# Engineering an antibody Fv against a DUF190 protein

The target is a DUF190 domain-containing protein from Nitrososphaerota: MQMDCGSFKIKKLKNSLKYYLPRVEGYLEVIKQLSAEFQGMSLIEFDGYFENKIEPAKYVMAEVHLDILDENKIIEQANCIRTQLNQKSLAIQINNELILVDGN

The starting binder is an antibody Fv: VH: EVQLVQSGAEVKKPGSSVKVSCKASGGTFSKDATSWVRQAPGQGLEWMGVIIPSEDVTNYAQKFQGRVTITADESTSTAYMELSSLRSEDTAVYYCARASSDTDSIAELLYWGQGTLVTVSS VL: NFMLTQPHSVSESPGKTVTISCTRSSGNIRSTSVQWYQQRPGSAPTTVIYDNNKRPSGVPDRFSGSIDSSSNSASLTISGLKTEDEADYYCQSATLDSSVFVFGGGTKLTVL

Predicted structure:
């Protein structure tokens, strides 16, 4: 009476990365660009309050899981995304650490 | 200075497997990423996969997933690439290449082995 | 994933300057570093440029690399061409998660 589900392998993806993208002009192009860099990506739309706001803003969270994480390259990319979306600040999360990438 | 010395040429029959070795001297073998790259006659360079021994990390190109196994033996500073179910189109020179721990990325292949010709003939 | 496109061949006279392009099909050329490899006939590749514009020890400064964001491309420039520079040249980059490395198709440089 044992179930036979076959043999299996696992692969652990040790790191998580989230991009908090405002849904402003160009954000779909950013999502398309991100999809060229990662093997899989989950998208969750949400409303958020950031930057001492009066009204919530519309966002999409792009979440990826990866084994190899180069924090400096990810932060540099996040700054390019910030500039592309014409934002003063962009939030990303690496594992449990929220990182705010601010322009000068 | 890192030097990579590969095992010698091999002649194989279709359906068999080949295991190529790449012995490193110098550098920090366990922390350095080792990639395998092949080149069919008259063709360009084709990435097969990478290993980082200290991280127990391997990534394979999708084309080779299920046929290739990349391993490392830290005690001998040697990386291995095994390709199974060989076909005539697997005839190529197989290179190991290494990124240094001094670089910012495991994709920055600074050092190359001399290459290993694998011929698959029916 | 993405593709890196190079011209099939280029040629130039000794003493002149040549530029080899490498265009990324999707994503941003600036997301990850670009490498350039030289391969002479019958030999293993050697690295002439890494991290966009850095030269390994022993590579002459007439080899230089650059990035052009507007065309989403990288370039290898070889000045003061010598006959020994006749070789195949490959650009290479990776996905940001380093799960895939991508080589360009290669460019045959003829020095005539």
């Amino acid at each position: 009476m044992q179930m036979d589900c076959g043999s299996f392998k696992i692969k652990k993806l040790k790191n998580s990365l989230k991009y908090y993208l405002p849904r402003v002009e160009g954000y779909l192009e950013v999502i398309k660009q991100l999809s060229a860099e990662f093997q899989g990506m989950s998208l969750i739309e949400f409303d958020g309050y950031f930057e001492n706001k009066i009204e919530p803003a519309k966002y999409v969270m792009a979440e990826v899981h990866l084994d190899i994480l180069d924090e400096n390259k990810i932060i540099e990319q996040a700054n390019c995304i910030r500039t592309q979306l014409n934002q003063k600040s962009l939030a990303i999360q690496i594992n449990n650490e929220l990182i705010l990438v601010d322009g000068n | 200075e890192v030097q990579l010395v590969q095992s010698g040429a091999e002649v194989k029959k279709p359906g068999s497997s080949v295991k190529v070795s790449c012995k490193a001297s110098g550098g920090t073998f366990s922390k350095d990423a080792t990639s395998w790259v092949r080149q069919a006659p008259g063709q360009g360079l084709e990435w097969m996969g990478v290993i980082i021994p200290s991280e127990d990390v391997t990534n394979y190109a999708q084309k080779f997933q299920g046929r290739v196994t990349i391993t490392a033996d830290e005690s001998t500073s040697t990386a291995y690439m095994e390709l199974s179910s060989l076909r005539s189109e697997d005839t190529a020179v197989y290179y190991c290449a290494r990124a240094s721990s001094d670089t910012d990325s495991i994709a920055e292949l600074l050092y190359w082995g001399q290459g290993t010709l694998v011929t698959v003939s029916s | 994933n993405f593709m890196l496109t190079q011209p099939h061949s280029v040629s130039e006279s000794p003493g002149k300057t040549v530029t080899i392009s490498c265009t990324r099909s999707s994503g941003n050329i600036r997301s990850t570093s670009v490498q350039w490899y030289q391969q002479r006939p019958g030999s293993a590749p050697t690295t002439v440029i890494y991290d966009n514009n850095k030269r390994p020890s022993g590579v002459p400064d007439r080899f230089s690399g650059s990035i052009d964001s507007s065309s989403n491309s990288a370039s290898l420039t070889i000045s003061g061409l010598k006959t020994e520079d006749e070789a195949d040249y490959y650009c290479q980059s990776a996905t940001l998660d380093s799960s895939v490395f991508v080589f360009g198709g290669g460019t045959k440089l003829t020095v005539l």

Binder residues carry H: for the heavy chain or L: for the light chain, target residues have no prefix, and numbering runs sequentially along each chain. Every structure and outcome here is a model's prediction rather than an experimental result.

The site combines a hydrophobic patch (F38, L66, I68 and I74) with polar residues, including E37 and K73 on helices and K11, K14 and Q39 in loops. In the starting design, CDR-L3 covers the patch, CDR-L1 meets E37, and CDR-H2 reaches K11 and K14. Each round is compared with the current lead, the best design up to that point.

## The contacts around E37 and F38

Round 1 changes E to Q at position H:55 and T to N at position L:95. Against the target, this variant is predicted to perform far worse than the current lead. Beforehand, H:E55 makes a backbone hydrogen bond to K14 and L:T95 rests against E37. Afterward, the binder cannot be placed reliably, so there are no new contacts to inspect. Losing either the negative charge near K14 or threonine's branched shape could be responsible. Both mutations are dropped.

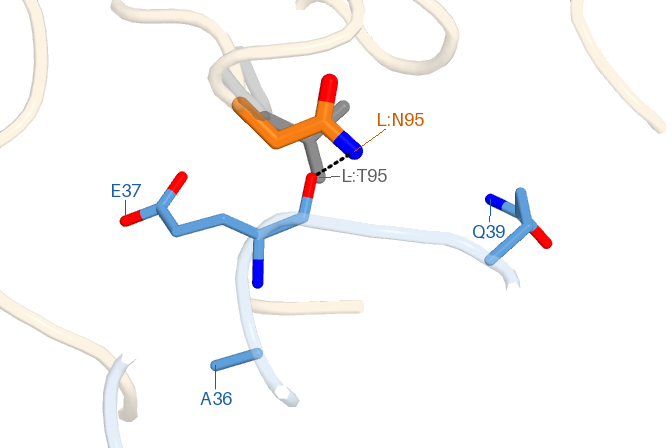
T to N at position L:95 beside A36, E37 and Q39, with the old side chain gray, the new one orange and target residues blue. Throughout, dashed lines are the polar contacts of just the one model drawn; a bond that most other predictions lack is treated as absent in the text.

Round 2 changes S to N at position L:31 and S to H at position L:99. With these mutations, predicted binding holds steady. L:N31 preserves the hydrogen bond to E37 and adds packing against E37 and Q77. L:H99 trades a hydrogen bond to Q39 for packing against F38 and Q39, while L:D97 gains a hydrogen bond to the Q39 backbone. Gains and losses may cancel, and the starting design remains the lead.

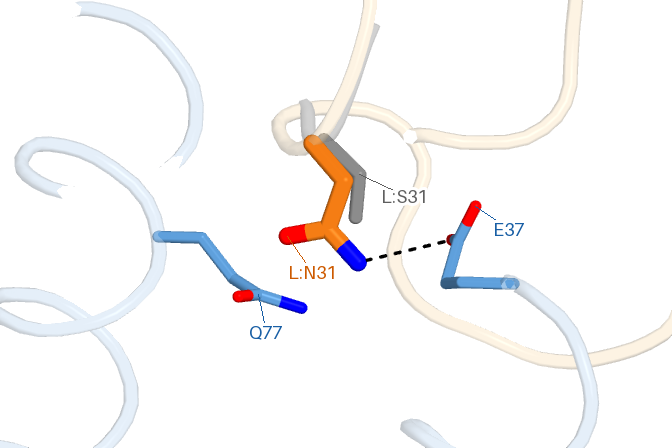
S to N at position L:31, with E37 and Q77.

Round 3 changes D to S at position L:97. For modelled binding, this mutation is highly detrimental. The aspartate lies against F38 and L66, whereas the serine variant has no dependable bound structure. Although those neighbors are hydrophobic, aspartate's shape or charge appears to matter, perhaps by holding CDR-L3 in position. L:D97 stays.

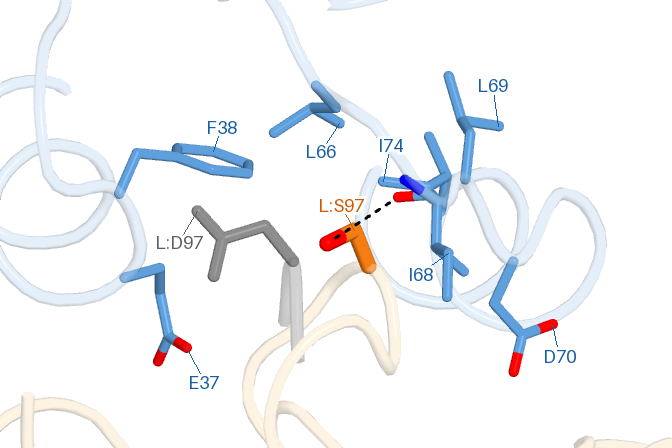
D to S at position L:97, with surroundings including F38, L66 and I68.

## The polar rim at K11, Q39 and K73

Round 4 changes T to I at position H:58 and S to T at position L:99. The predicted binding is improved relative to the current lead. Residue H:58 only grazes K11 before and after, and L:T99 retains serine's hydrogen bond to Q39. These contacts do not explain the gain, though a branched threonine might steady its loop. Both mutations are carried forward.

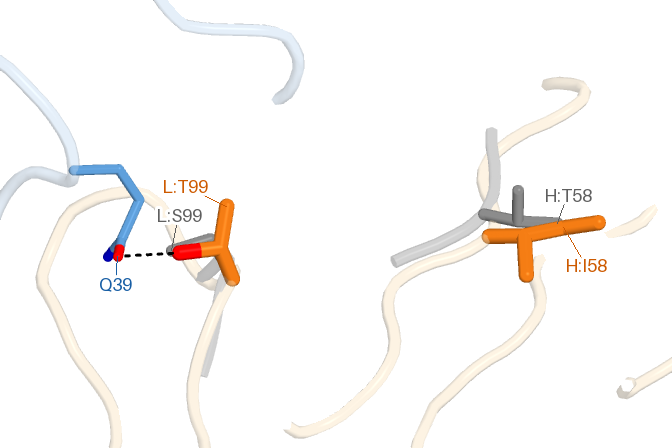
S to T at position L:99 and T to I at position H:58, with Q39.

Round 5 changes T to N at position L:32. For this binder, the computed association is strongly favored over that of the current lead. The threonine brushes K73, and the asparagine has no persistent target contact, but nearby L:R30 gains a backbone hydrogen bond to K73. The benefit may therefore be indirect, arising from the conformation of CDR-L1. L:N32 joins the lead.

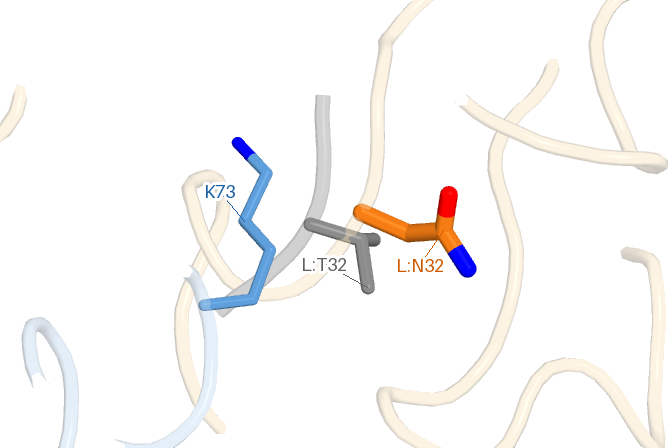
T to N at position L:32, with K73.

Round 6 changes I to T at position H:58 and T to S at position L:99, restoring the original residues. The variant is predicted to perform far worse than the current lead. H:T58 gains a backbone hydrogen bond to K11, H:V57 settles against D67 and I68, and L:S99 still bonds to Q39. However, the bond from L:R30 to K73 disappears, which may outweigh the additions. The lead keeps H:I58 and L:T99, a pair now favored in both directions.

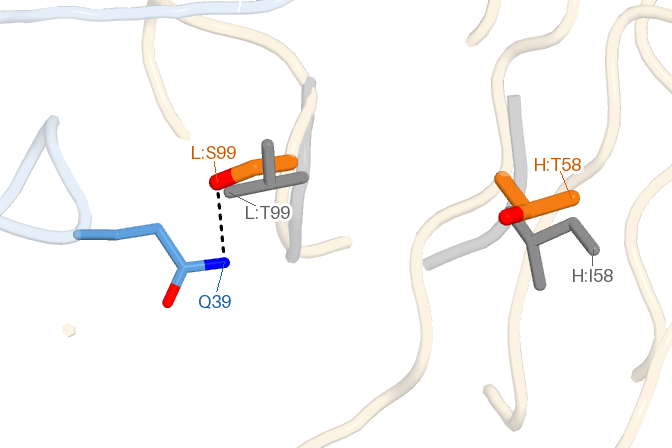
T to S at position L:99 and I to T at position H:58, with Q39.

## CDR-L3 on the hydrophobic patch

Round 7 changes D to Y at position L:97. With this mutation, predicted binding weakens sharply. An aromatic ring might seem a natural partner for F38 and L66, which the aspartate touches, yet no reliable complex emerges. Since both small serine and large tyrosine fare badly, the position probably depends on something particular to aspartate, which is retained.

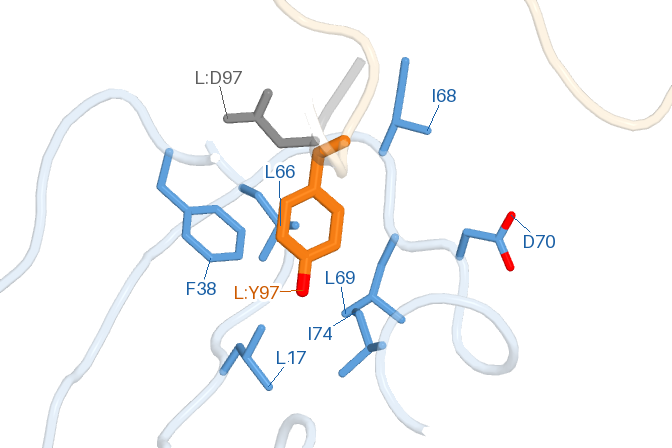
D to Y at position L:97, overlaid on the earlier design's pose near F38, L66 and I68.

Round 8 changes V to M at position H:57 and L to F at position L:96. For modelled binding, the pair is highly detrimental. H:M57 presses on I68, which valine only skims, but H:I106 loses its own packing there. L:F96 retains leucine's contacts with E37, F38, K73, I74 and Q77. Both it and L:S31 gain backbone hydrogen bonds to K73, while L:R30 loses its bond. The added bulk may shift neighboring loops, but neither mutation can be blamed alone. Both are discarded.

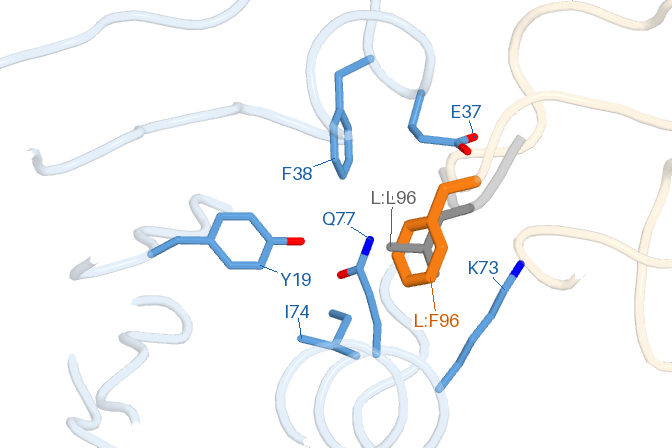
L to F at position L:96, among Y19, E37, F38, K73, I74 and Q77.

Round 9 changes I to V at position H:106 and T to R at position L:95. The predicted binding is weakened relative to the current lead. The shorter H:V106 largely loses touch with I68. L:R95 extends beyond threonine's partner E37 to F38 and Q39, hydrogen bonding to the F38 backbone. L:D97 and L:T99 also gain contacts, but the hydrogen bonds from L:N1 to Q39 and L:R30 to K73 vanish. The new contacts apparently fail to compensate, and the lead stands.

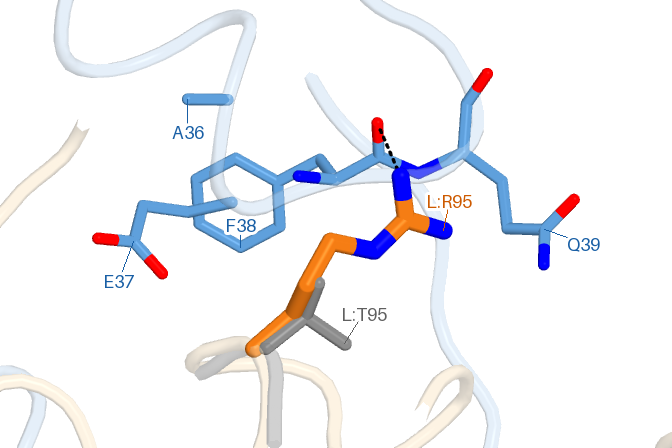
T to R at position L:95, with A36, E37, F38 and Q39.

## CDR-L1 and CDR-L3 side by side

Round 10 changes N to H at position L:32 and T to S at position L:99. The computed association is disfavored relative to the current lead. Neither residue at L:32 holds a lasting target contact, and both residues at L:99 hydrogen bond to Q39, so the contacts leave the decline unexplained. Neither mutation is kept.

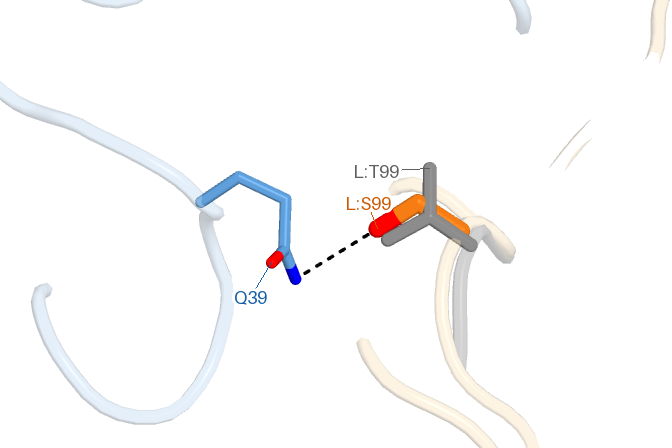
T to S at position L:99, with Q39.

Round 11 changes G to A at position L:27 and L to I at position L:96. The variant is expected to perform on par with the current lead. L:A27 firms up glycine's faint contact with E37, although hydrogen bonds from L:N1 to Q39 and L:N28 to E37 are lost. L:I96 reproduces leucine's contacts, suggesting that a similarly sized aliphatic side chain fits. The lead is unchanged.

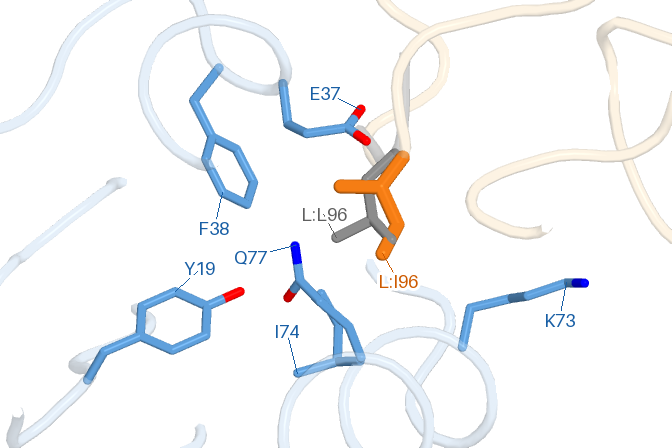
L to I at position L:96, among Y19, E37, F38, K73, I74 and Q77.

Round 12 changes S to Y at position L:26 and V to H at position L:100. With these mutations, predicted binding weakens. L:Y26 leans on K32, which serine hardly reaches, while L:H100 loses valine's slight contact with Q39. L:D97 gains a bond to the Q39 backbone, but L:N1 and L:T99 lose their hydrogen bonds to that residue, and L:T99 packs against it instead. This rearrangement may be the cost, and both mutations are set aside.

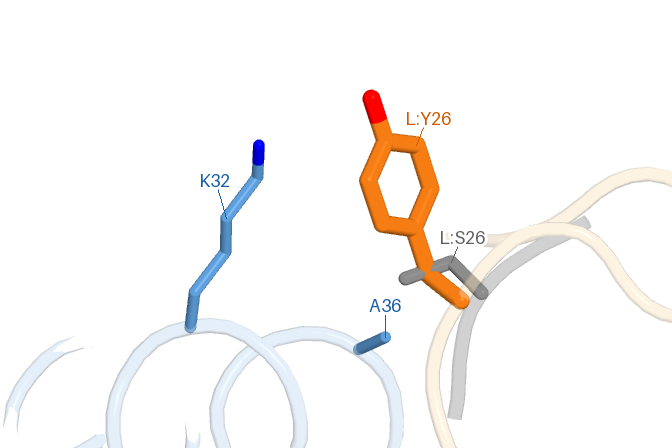
S to Y at position L:26, with K32 and A36.

Round 13 changes L to N at position L:96. For modelled binding, this mutation is highly detrimental. Leucine nestles among E37, F38, K73, I74 and Q77, whereas the asparagine variant cannot be positioned with confidence. The side chains are broadly similar in shape, so the likely penalty is burying a polar amide against F38 and I74. Leucine stays.

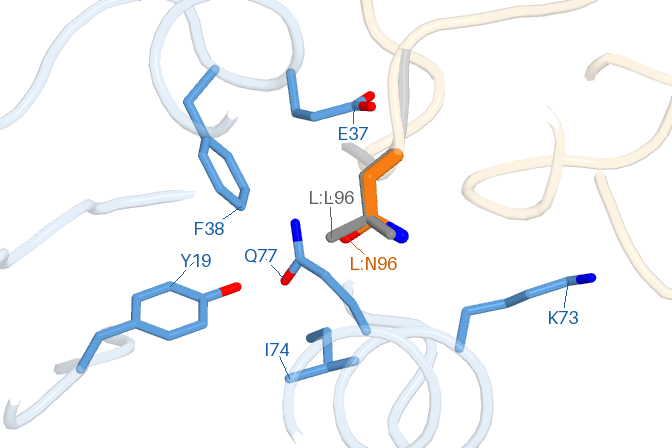
L to N at position L:96, overlaid on the earlier design's pose near E37, F38 and I74.

## The loop bearing I68 and D70

Round 14 changes D to S at position H:104 and S to Y at position L:98. The predicted binding is improved relative to the current lead. Where serine only brushes I68, L:Y98 packs against I68 and D70 and hydrogen bonds to D70. A ring tipped with a hydroxyl plausibly suits this mixed surface. H:S104 remains peripheral, though removing a negative charge near D70 may also help.

Elsewhere, H:V57 replaces H:I106 against I68, L:N32 packs against K73 and L:T99 against Q39, while L:N1 and L:N28 lose hydrogen bonds to Q39 and E37, respectively. Both mutations enter the lead, their separate contributions unresolved.

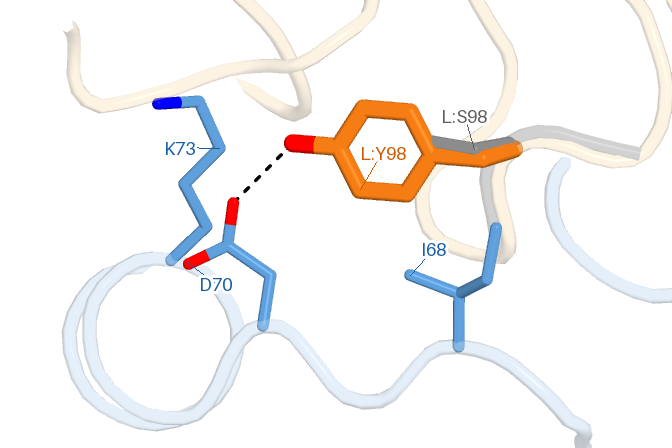
S to Y at position L:98, with I68, D70 and K73.

Round 15 changes I to T at position H:58 and Y to G at position L:98. The computed association is strongly disfavored relative to the current lead. Glycine gives up tyrosine's contacts with I68 and D70, and packing by L:N32 and L:T99 is also lost. Backbone hydrogen bonds from H:T58 to K11 and L:N28 to E37 return. The missing ring is a plausible cause, but H:T58 also features in the decline in round 6. Neither mutation is adopted.

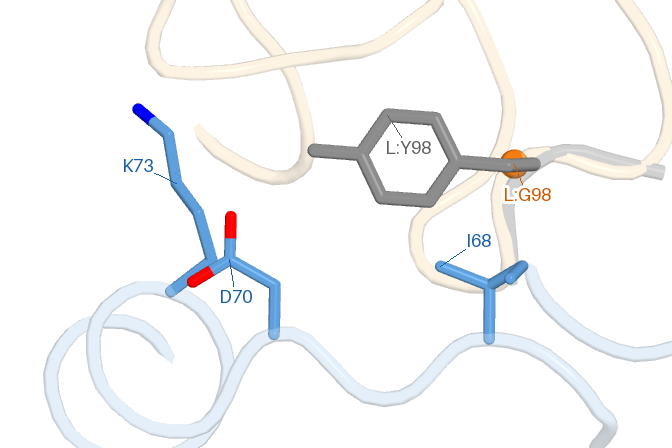
Y to G at position L:98, with I68, D70 and K73.

## The interface as a whole

The best design overall comes from round 14: VH: EVQLVQSGAEVKKPGSSVKVSCKASGGTFSKDATSWVRQAPGQGLEWMGVIIPSEDVINYAQKFQGRVTITADESTSTAYMELSSLRSEDTAVYYCARASSDTSSIAELLYWGQGTLVTVSS VL: NFMLTQPHSVSESPGKTVTISCTRSSGNIRSNSVQWYQQRPGSAPTTVIYDNNKRPSGVPDRFSGSIDSSSNSASLTISGLKTEDEADYYCQSATLDYTVFVFGGGTKLTVL

It differs from the start by H:I58, H:S104, L:N32, L:Y98 and L:T99. It is predicted to bind far better, with a confidently modelled interface.

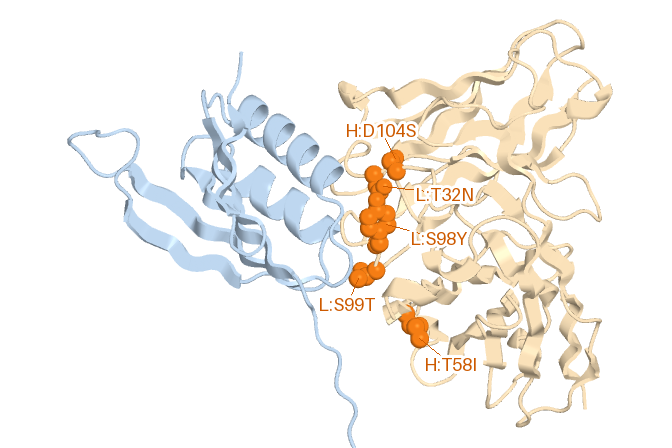
The final complex, with the target pale blue, the binder pale orange and side chains that differ from the start as orange spheres.

The predictions favor an interface centered on CDR-L3. They call for leucine, or possibly isoleucine, at L:96 against F38 and I74, and aspartate at L:97 beside F38 and L66. Tyrosine at L:98, tested together with serine at H:104, spans I68 and D70. Threonine is retained at L:95 and favored at L:99 when paired with isoleucine at H:58. Around this core, asparagine is preferred at L:32, L:R24 and L:S31 meet E37 through a salt bridge and a hydrogen bond, and H:N59 bonds to K11.

The clearest things to avoid are a polar amide at L:96 and serine or tyrosine at L:97. Phenylalanine at L:96, arginine at L:95 and glycine at L:98 are also suspect, though each appears only alongside another mutation. Added contacts alone do not ensure better predicted binding, so each should be weighed against what it displaces.